Edits to a minibinder against archaeal V-type ATP synthase subunit F

The site on subunit F of the archaeal V-type ATP synthase posed a problem of mixed chemistry. Its helices, strands and loops presented many nonpolar side chains, interspersed with glycines and charged residues. A binder had to cover this oily surface without stripping water from polar groups that it could not pair.

Target sequence: MMDDKKKFGKIAFIGERELSIGFKLVGIEDVFVSEEKTFPDVLKELYYSGRYGLILVSNTFAGSLDRKFFSMVSTSVSPLVVFVPVKVTGEEEGISDLARRVLGIKIDLGGI

Starting binder, a helical protein of 79 residues: MSRAQKIRAKMLLLRYPEIYKALQKKFGNPEEVLEFLAENMKDDEETFEKKFEEILEKSKHKEKYKKKYEIVKEELENE

All structures and binding outcomes were computed rather than measured. Each mutant was built on the running best, initially the starting binder, and compared with it. Residues belong to the binder unless identified as the target's.

Mutant 1. With I55T in helix 4, the binder was predicted to bind about as before. I55 had rested against target L25, and the smaller, more polar threonine kept that contact while also reaching target I21. Threonine retains a branched side chain with a methyl group, which may have sufficed here. The edit was not kept.

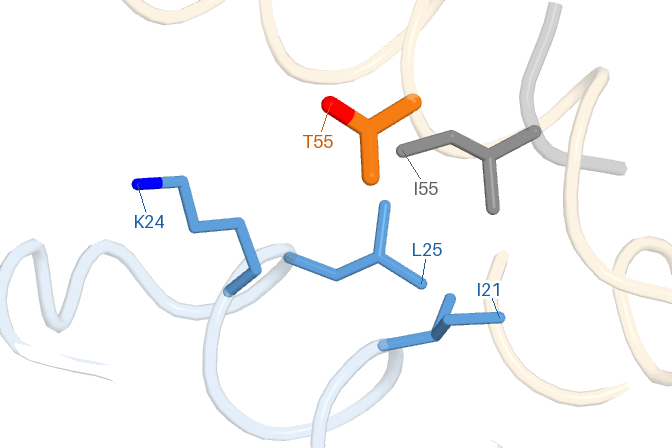
I55T with target I21, K24 and L25, showing the old side chain in gray, the new one in orange and target residues in blue. In every panel, a dashed line is a polar contact in that particular model; only those that persist from model to model count as bonds in the text.

Mutant 2. The L14A and N40G mutant was computed to bind about as tightly as the running best. In helix 1, alanine gave up the marginal contacts of L14 with target A99 and I105. In helix 3, N40 had lain against target K10 and I11, whereas glycine only grazed target I11 and G27. The binder shifted and L23 met target L80, possibly offsetting these losses. Neither edit was retained.

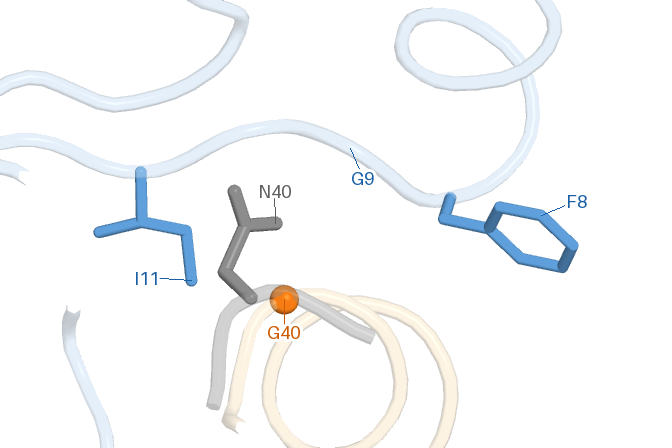
N40G with target F8, G9 and I11, the old binder superimposed on the new pose.

Mutant 3. K25R with I55Q gave a predicted affinity on par with the running best. Position 25, in helix 2, stayed positive and only brushed target L80 with either side chain. Q55 preserved the contact with target L25 and added target K24. Together with mutant 1, this suggested that position 55 did not need a wholly nonpolar residue. The starting binder remained the running best.

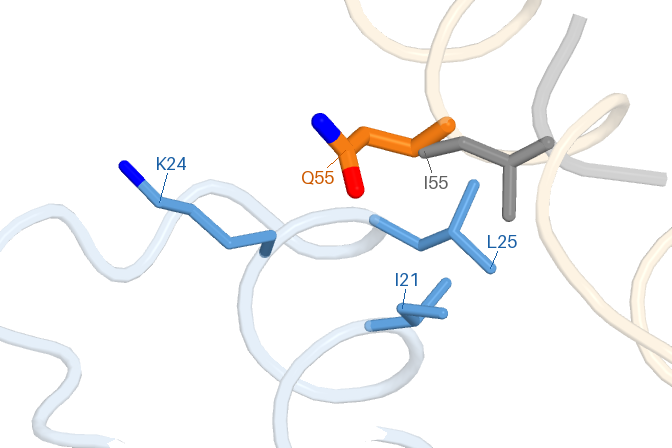
I55Q beside target I21, K24 and L25.

Mutant 4. Carrying L14A, K26R, P30V and L37Y, the modelled complex appeared far less stable than the running best. K26 in helix 2 had contacted target F8. The others had made only light contacts: L14 with target A99 and I105, and P30 and L37, both in helix 3, with target V102 and I11, respectively. The mutant could not be placed reliably on the target, so no new contacts could explain the decline. All four edits were discarded.

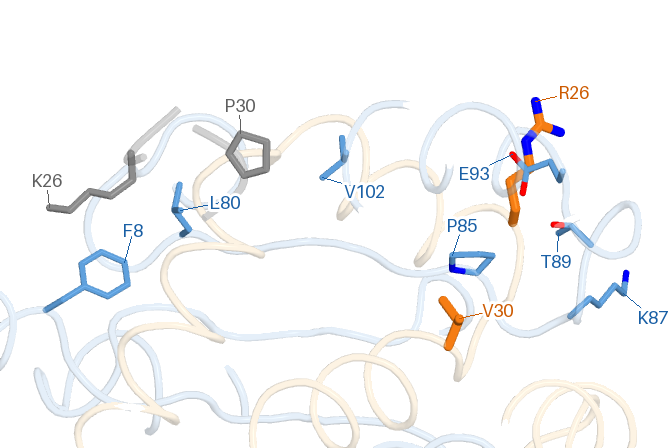
K26R and P30V laid onto the earlier design's pose, with target residues including F8, L80 and V102.

Mutant 5. The predicted grip of the Y20D and K64T mutant neither tightened nor loosened appreciably. Aspartate in helix 2 lost the tyrosine's contact with target V102, and threonine in helix 5 lost the lysine's faint contact with target E91. As the binder moved, F36 left target F8 and K26 formed a hydrogen bond to the backbone of target V77, perhaps in compensation. The edits were not carried forward.

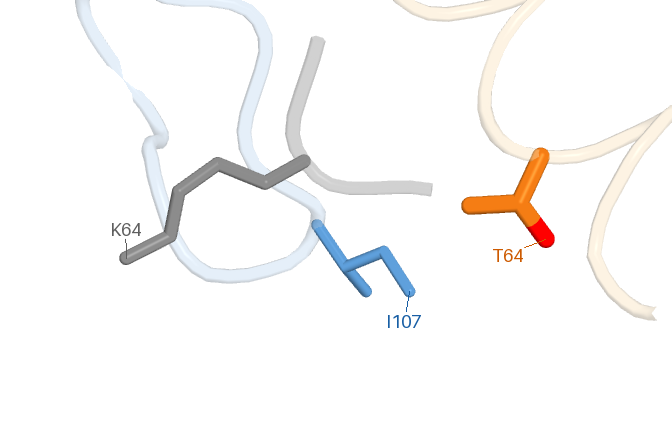
K64T with target I107, the old binder superimposed on the new pose.

Mutant 6. Put simply, Y16F, A22Q, P30R and K42P made the binder stick far more tightly in the prediction. P30 had scarcely reached target V102, but R30 lay along target V102, L103 and G104 and hydrogen-bonded to the backbone of target R101. Arginine's long stem and hydrogen-donating tip plausibly suited this end of a target helix.

Loop residue 16, now without its hydroxyl, stayed on target F23 and traded target V84 and P85 for target G22. Q22 in helix 2 kept the alanine's contact with target V82. Loop residue 42 lost its backbone hydrogen bond with target G27 and, as proline, met target E29. The binder also shifted, and the gain could not be assigned to one edit. This mutant became the running best.

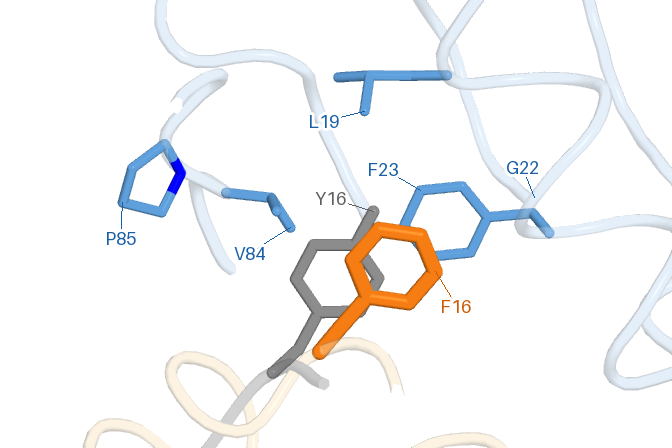
Y16F among target L19, G22, F23, V84 and P85.

Mutant 7. With Q24K and R30K, the binder was expected to bind less avidly. Position 24 in helix 2 made no lasting target contact in either form. K30 kept the positive charge but lost the hydrogen bond to the backbone of target R101 and merely skimmed target L103. Arginine's reach and hydrogen bonding therefore seemed to matter beyond its charge, although an effect of Q24K could not be excluded. Both edits were dropped.

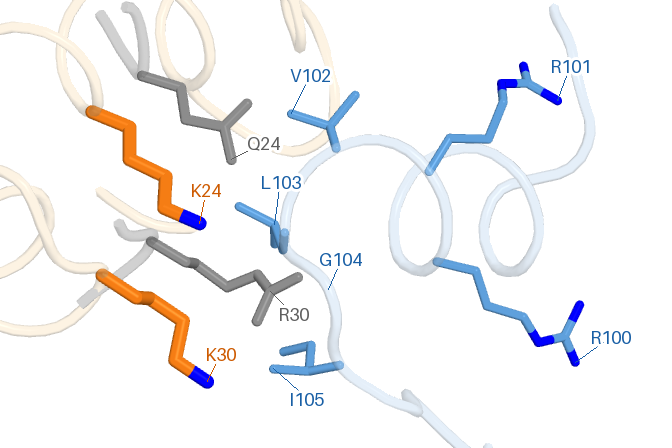
R30K and Q24K with the target segment from R100 to I105.

Mutant 8. The R8A, L23V, R30D and L37M mutant was computed to bind far less tightly than the running best. Replacing R8 in helix 1 and R30 removed hydrogen bonds to the backbones of target G27 and R101, leaving A8 against target V26 and D30 against target V102. In the shifted complex, V23 sat closer to target L54 and L80, and M37 to target I11. A short, negative aspartate was probably a poor substitute for R30, but its effect was not isolated. None of the edits was kept.

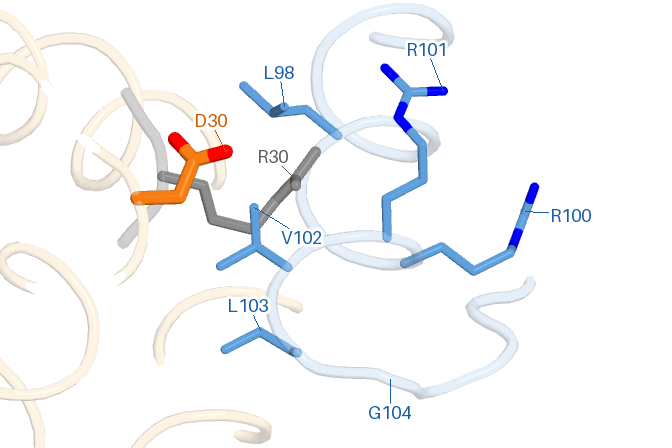
R30D with target L98 and R100 through G104.

Mutant 9. K21E in helix 2 gave a predicted affinity above that of the running best. K21 had no stable target contact, whereas glutamate formed a salt bridge with target R101. Elsewhere, I55 gained target I21, while R8 lost its hydrogen bond to target G27 and L12 left target I28. Placing a negative charge beside the target arginine apparently outweighed these losses. This mutant became the running best.

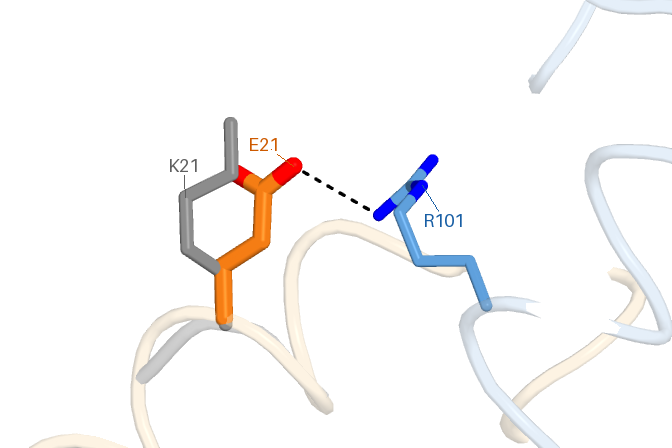
K21E with target R101.

Mutant 10. Carrying K26R and N40M, the modelled complex appeared less stable than the running best. R26 contacted target L80 as lysine had. M40 kept the asparagine's contacts with target G9 and I11 and spread onto target F8, K10, G53 and L54, while F48 lost target V26. The contacts did not readily explain the decline, and touching more of the target was no guarantee of improvement. The edits were set aside.

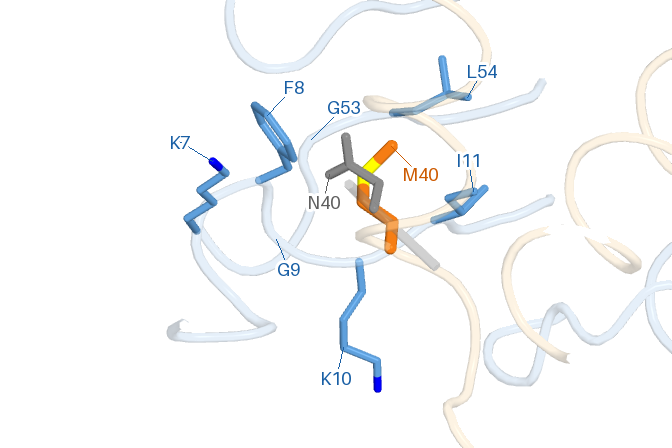
N40M with target K7 through I11, G53 and L54.

Mutant 11. The predicted grip of the R8Q and E75V mutant tightened. Q8 retained the arginine's contact with target G27 and added target V26. In helix 5, valine lay against target I105 as glutamate had. Each edit removed a charge next to nonpolar target surface, which may have lowered the cost of excluding water, but their contributions were not separated. Both were carried forward in the new running best.

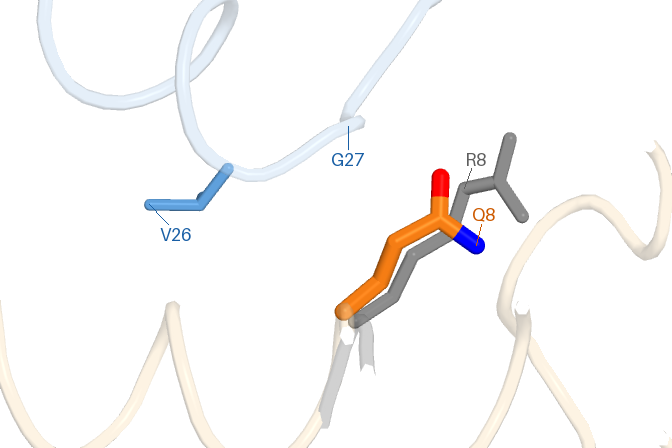
R8Q beside target V26 and G27.

Mutant 12. R15E and I71Q made the binder stick less tightly in the prediction. R15 in helix 1 had leaned on target V26, but the shorter glutamate only grazed target G22 and V26. In helix 5, polar glutamine retained little of the contact between I71 and target I95. R30 also lost its hydrogen bond to target R101. Poorer cover of the nonpolar side chains was a plausible cause, and neither edit was kept.

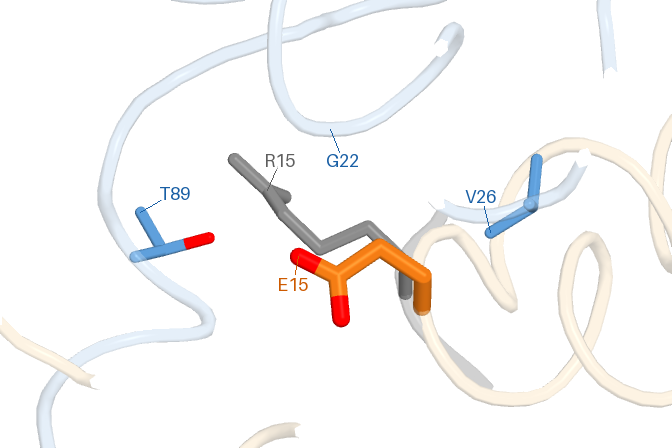
R15E with target G22, V26 and T89.

Mutant 13. With K10W, L12W, K67F and V75L, the binder was expected to bind far less avidly. In helix 1, residue 10 moved from target L103 to target I105 and K106, and W12 added target L56 to the leucine's contacts with target F23, V26 and I28. In helix 5, F67 kept target I95 and added target L98, while L75 exchanged target I105 for target V102 and K106. The added bulk may have displaced the binder, since L13 lost target V102 and L14 lost target A99 and L103. The mutant was discarded.

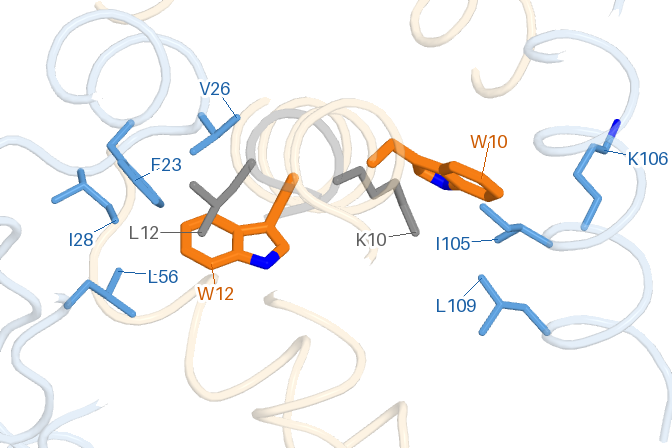
L12W and K10W with target residues including F23, V26, I28, L56, I105 and K106.

Mutant 14. The Q8F, L12F, Y20E and Q22M mutant was computed to bind far less tightly than the running best. F8 lost target G27 and only brushed target V26, and E20 gave up target V102. F12 and M22 kept the earlier contacts and reached target L56 and P85, respectively. The binder shifted, drawing K10, L13 and L14 away from target L103, V102 and A99. As in mutant 13, an aromatic residue at position 12 accompanied this disruption, although neither mutant isolated it. No edit was retained.

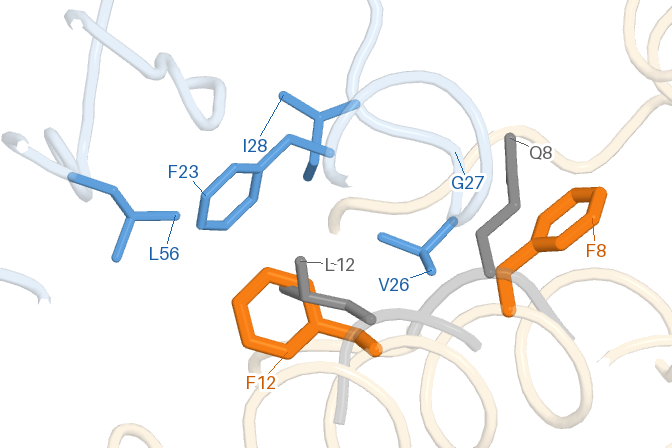
L12F and Q8F among target F23, V26, G27, I28 and L56.

Mutant 15. K10F gave a predicted affinity far below that of the running best. Both side chains contacted target L103, so the local contacts did not explain the result. The losses lay elsewhere, as R15, F16 and I19 parted from target V26, G22 and F23, respectively. A rigid ring in place of flexible lysine may have disturbed the seating of helix 1. K10 was retained.

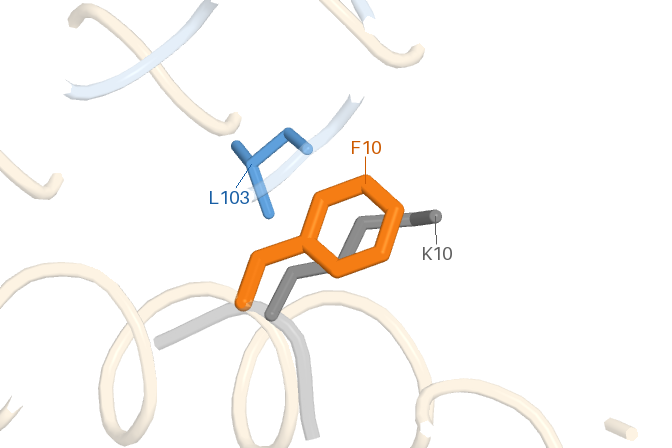
K10F beside target L103.

Mutant 16. Carrying F36M in helix 3, the modelled complex appeared less stable than the running best. The phenyl ring had covered target strand residues L54 and L80, whereas methionine contacted target F8 instead. New hydrogen bonds from Q22 and N40 to the backbones of target F83 and G9 did not make up the difference. The leucine patch seemed better served by a broad, flat ring, and F36 stayed.

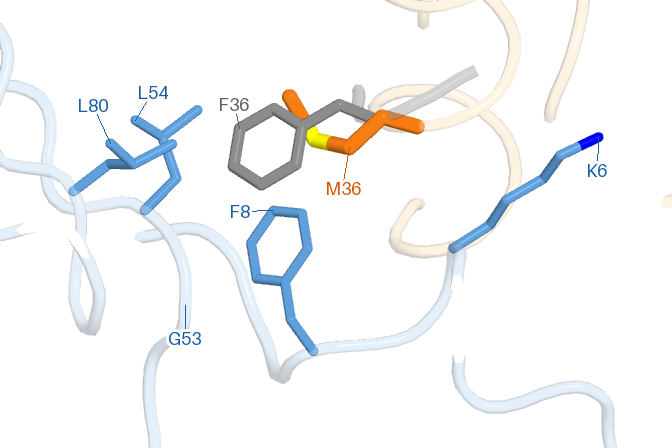
F36M with target K6, F8, G53, L54 and L80.

Mutant 17. The predicted grip of the M11E mutant loosened greatly. M11 in helix 1 had rested on target V26, which glutamate hardly reached. Q8 also lost target V26 and G27, and P42 lost target E29, although K26 gained a hydrogen bond to the backbone of target S74. A carboxylate is costly to bury against valine, and it probably unsettled this part of the interface. The edit was rejected.

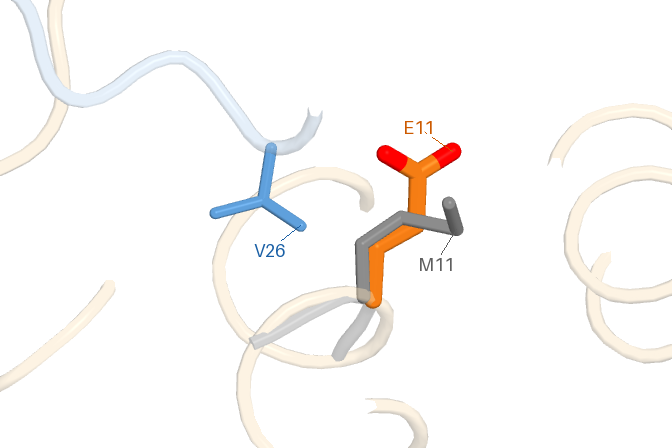
M11E beside target V26.

Mutant 18. L12I, F27W, R30M and E74K made the binder stick far less tightly in the prediction. I12 lost target F23, and W27 in helix 2 only skimmed target L80, which F27 had covered. Position 74 in helix 5 had no steady target contact in either form. M30 met target V102, but its side chain could not replace the arginine's hydrogen bonds to the backbones of target R101 and V102. The binder shifted and the E21 salt bridge disappeared. Losing these polar links probably contributed, though no edit was isolated, and the mutant was discarded.

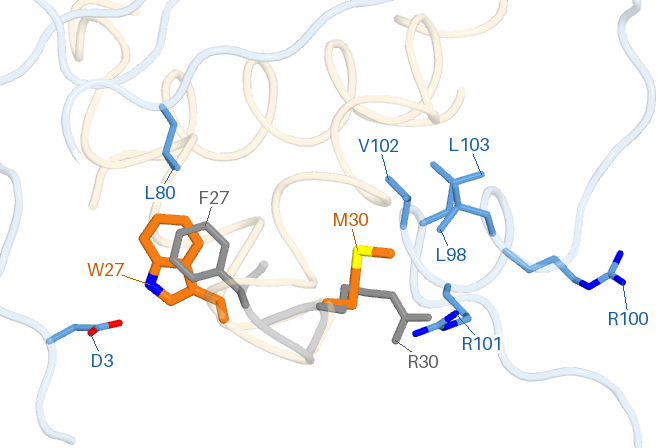
R30M and F27W with target residues including L80, R101, V102 and L103.

The best design overall was mutant 11, which carried R8Q, Y16F, K21E, A22Q, P30R, K42P and E75V. It was predicted to bind far more tightly than the starting binder, and its interface was modelled with confidence.

Final sequence: MSRAQKIQAKMLLLRFPEIYEQLQKKFGNREEVLEFLAENMPDDEETFEKKFEEILEKSKHKEKYKKKYEIVKEVLENE

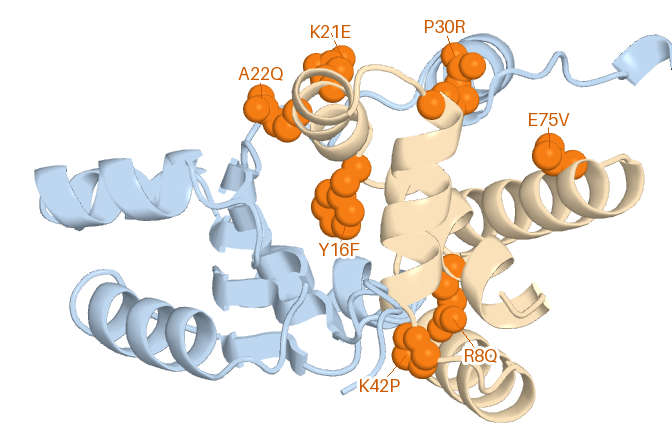
The whole final complex, with the target in pale blue, the binder in pale orange and side chains that differ from the start as orange spheres.

The predictions favored closely fitted nonpolar contacts, supported by polar links around target R101. M11, L12, F16 and I19 covered the patch formed by target F23, V26 and I28, while F27 and F36 covered the strand surface at target L54 and L80. L13, L14, I71 and V75 met the nonpolar residues from target I95 to I105. Single edits supported methionine over glutamate at binder position 11, phenylalanine over methionine at 36, lysine over phenylalanine at 10, and glutamate over lysine at 21, where it paired with target R101.

Combined edits gave less direct support for arginine at position 30 to bond with the target backbone, for uncharged residues at 8 and 75, and for keeping L12, R15 and I71. F16, Q22 and P42 were never tested alone, and position 55 tolerated neutral polar residues in the starting binder. The predictions favored avoiding acidic residues against target V26, aromatic bulk at binder positions 10 and 12, and any replacement of R30, even by lysine.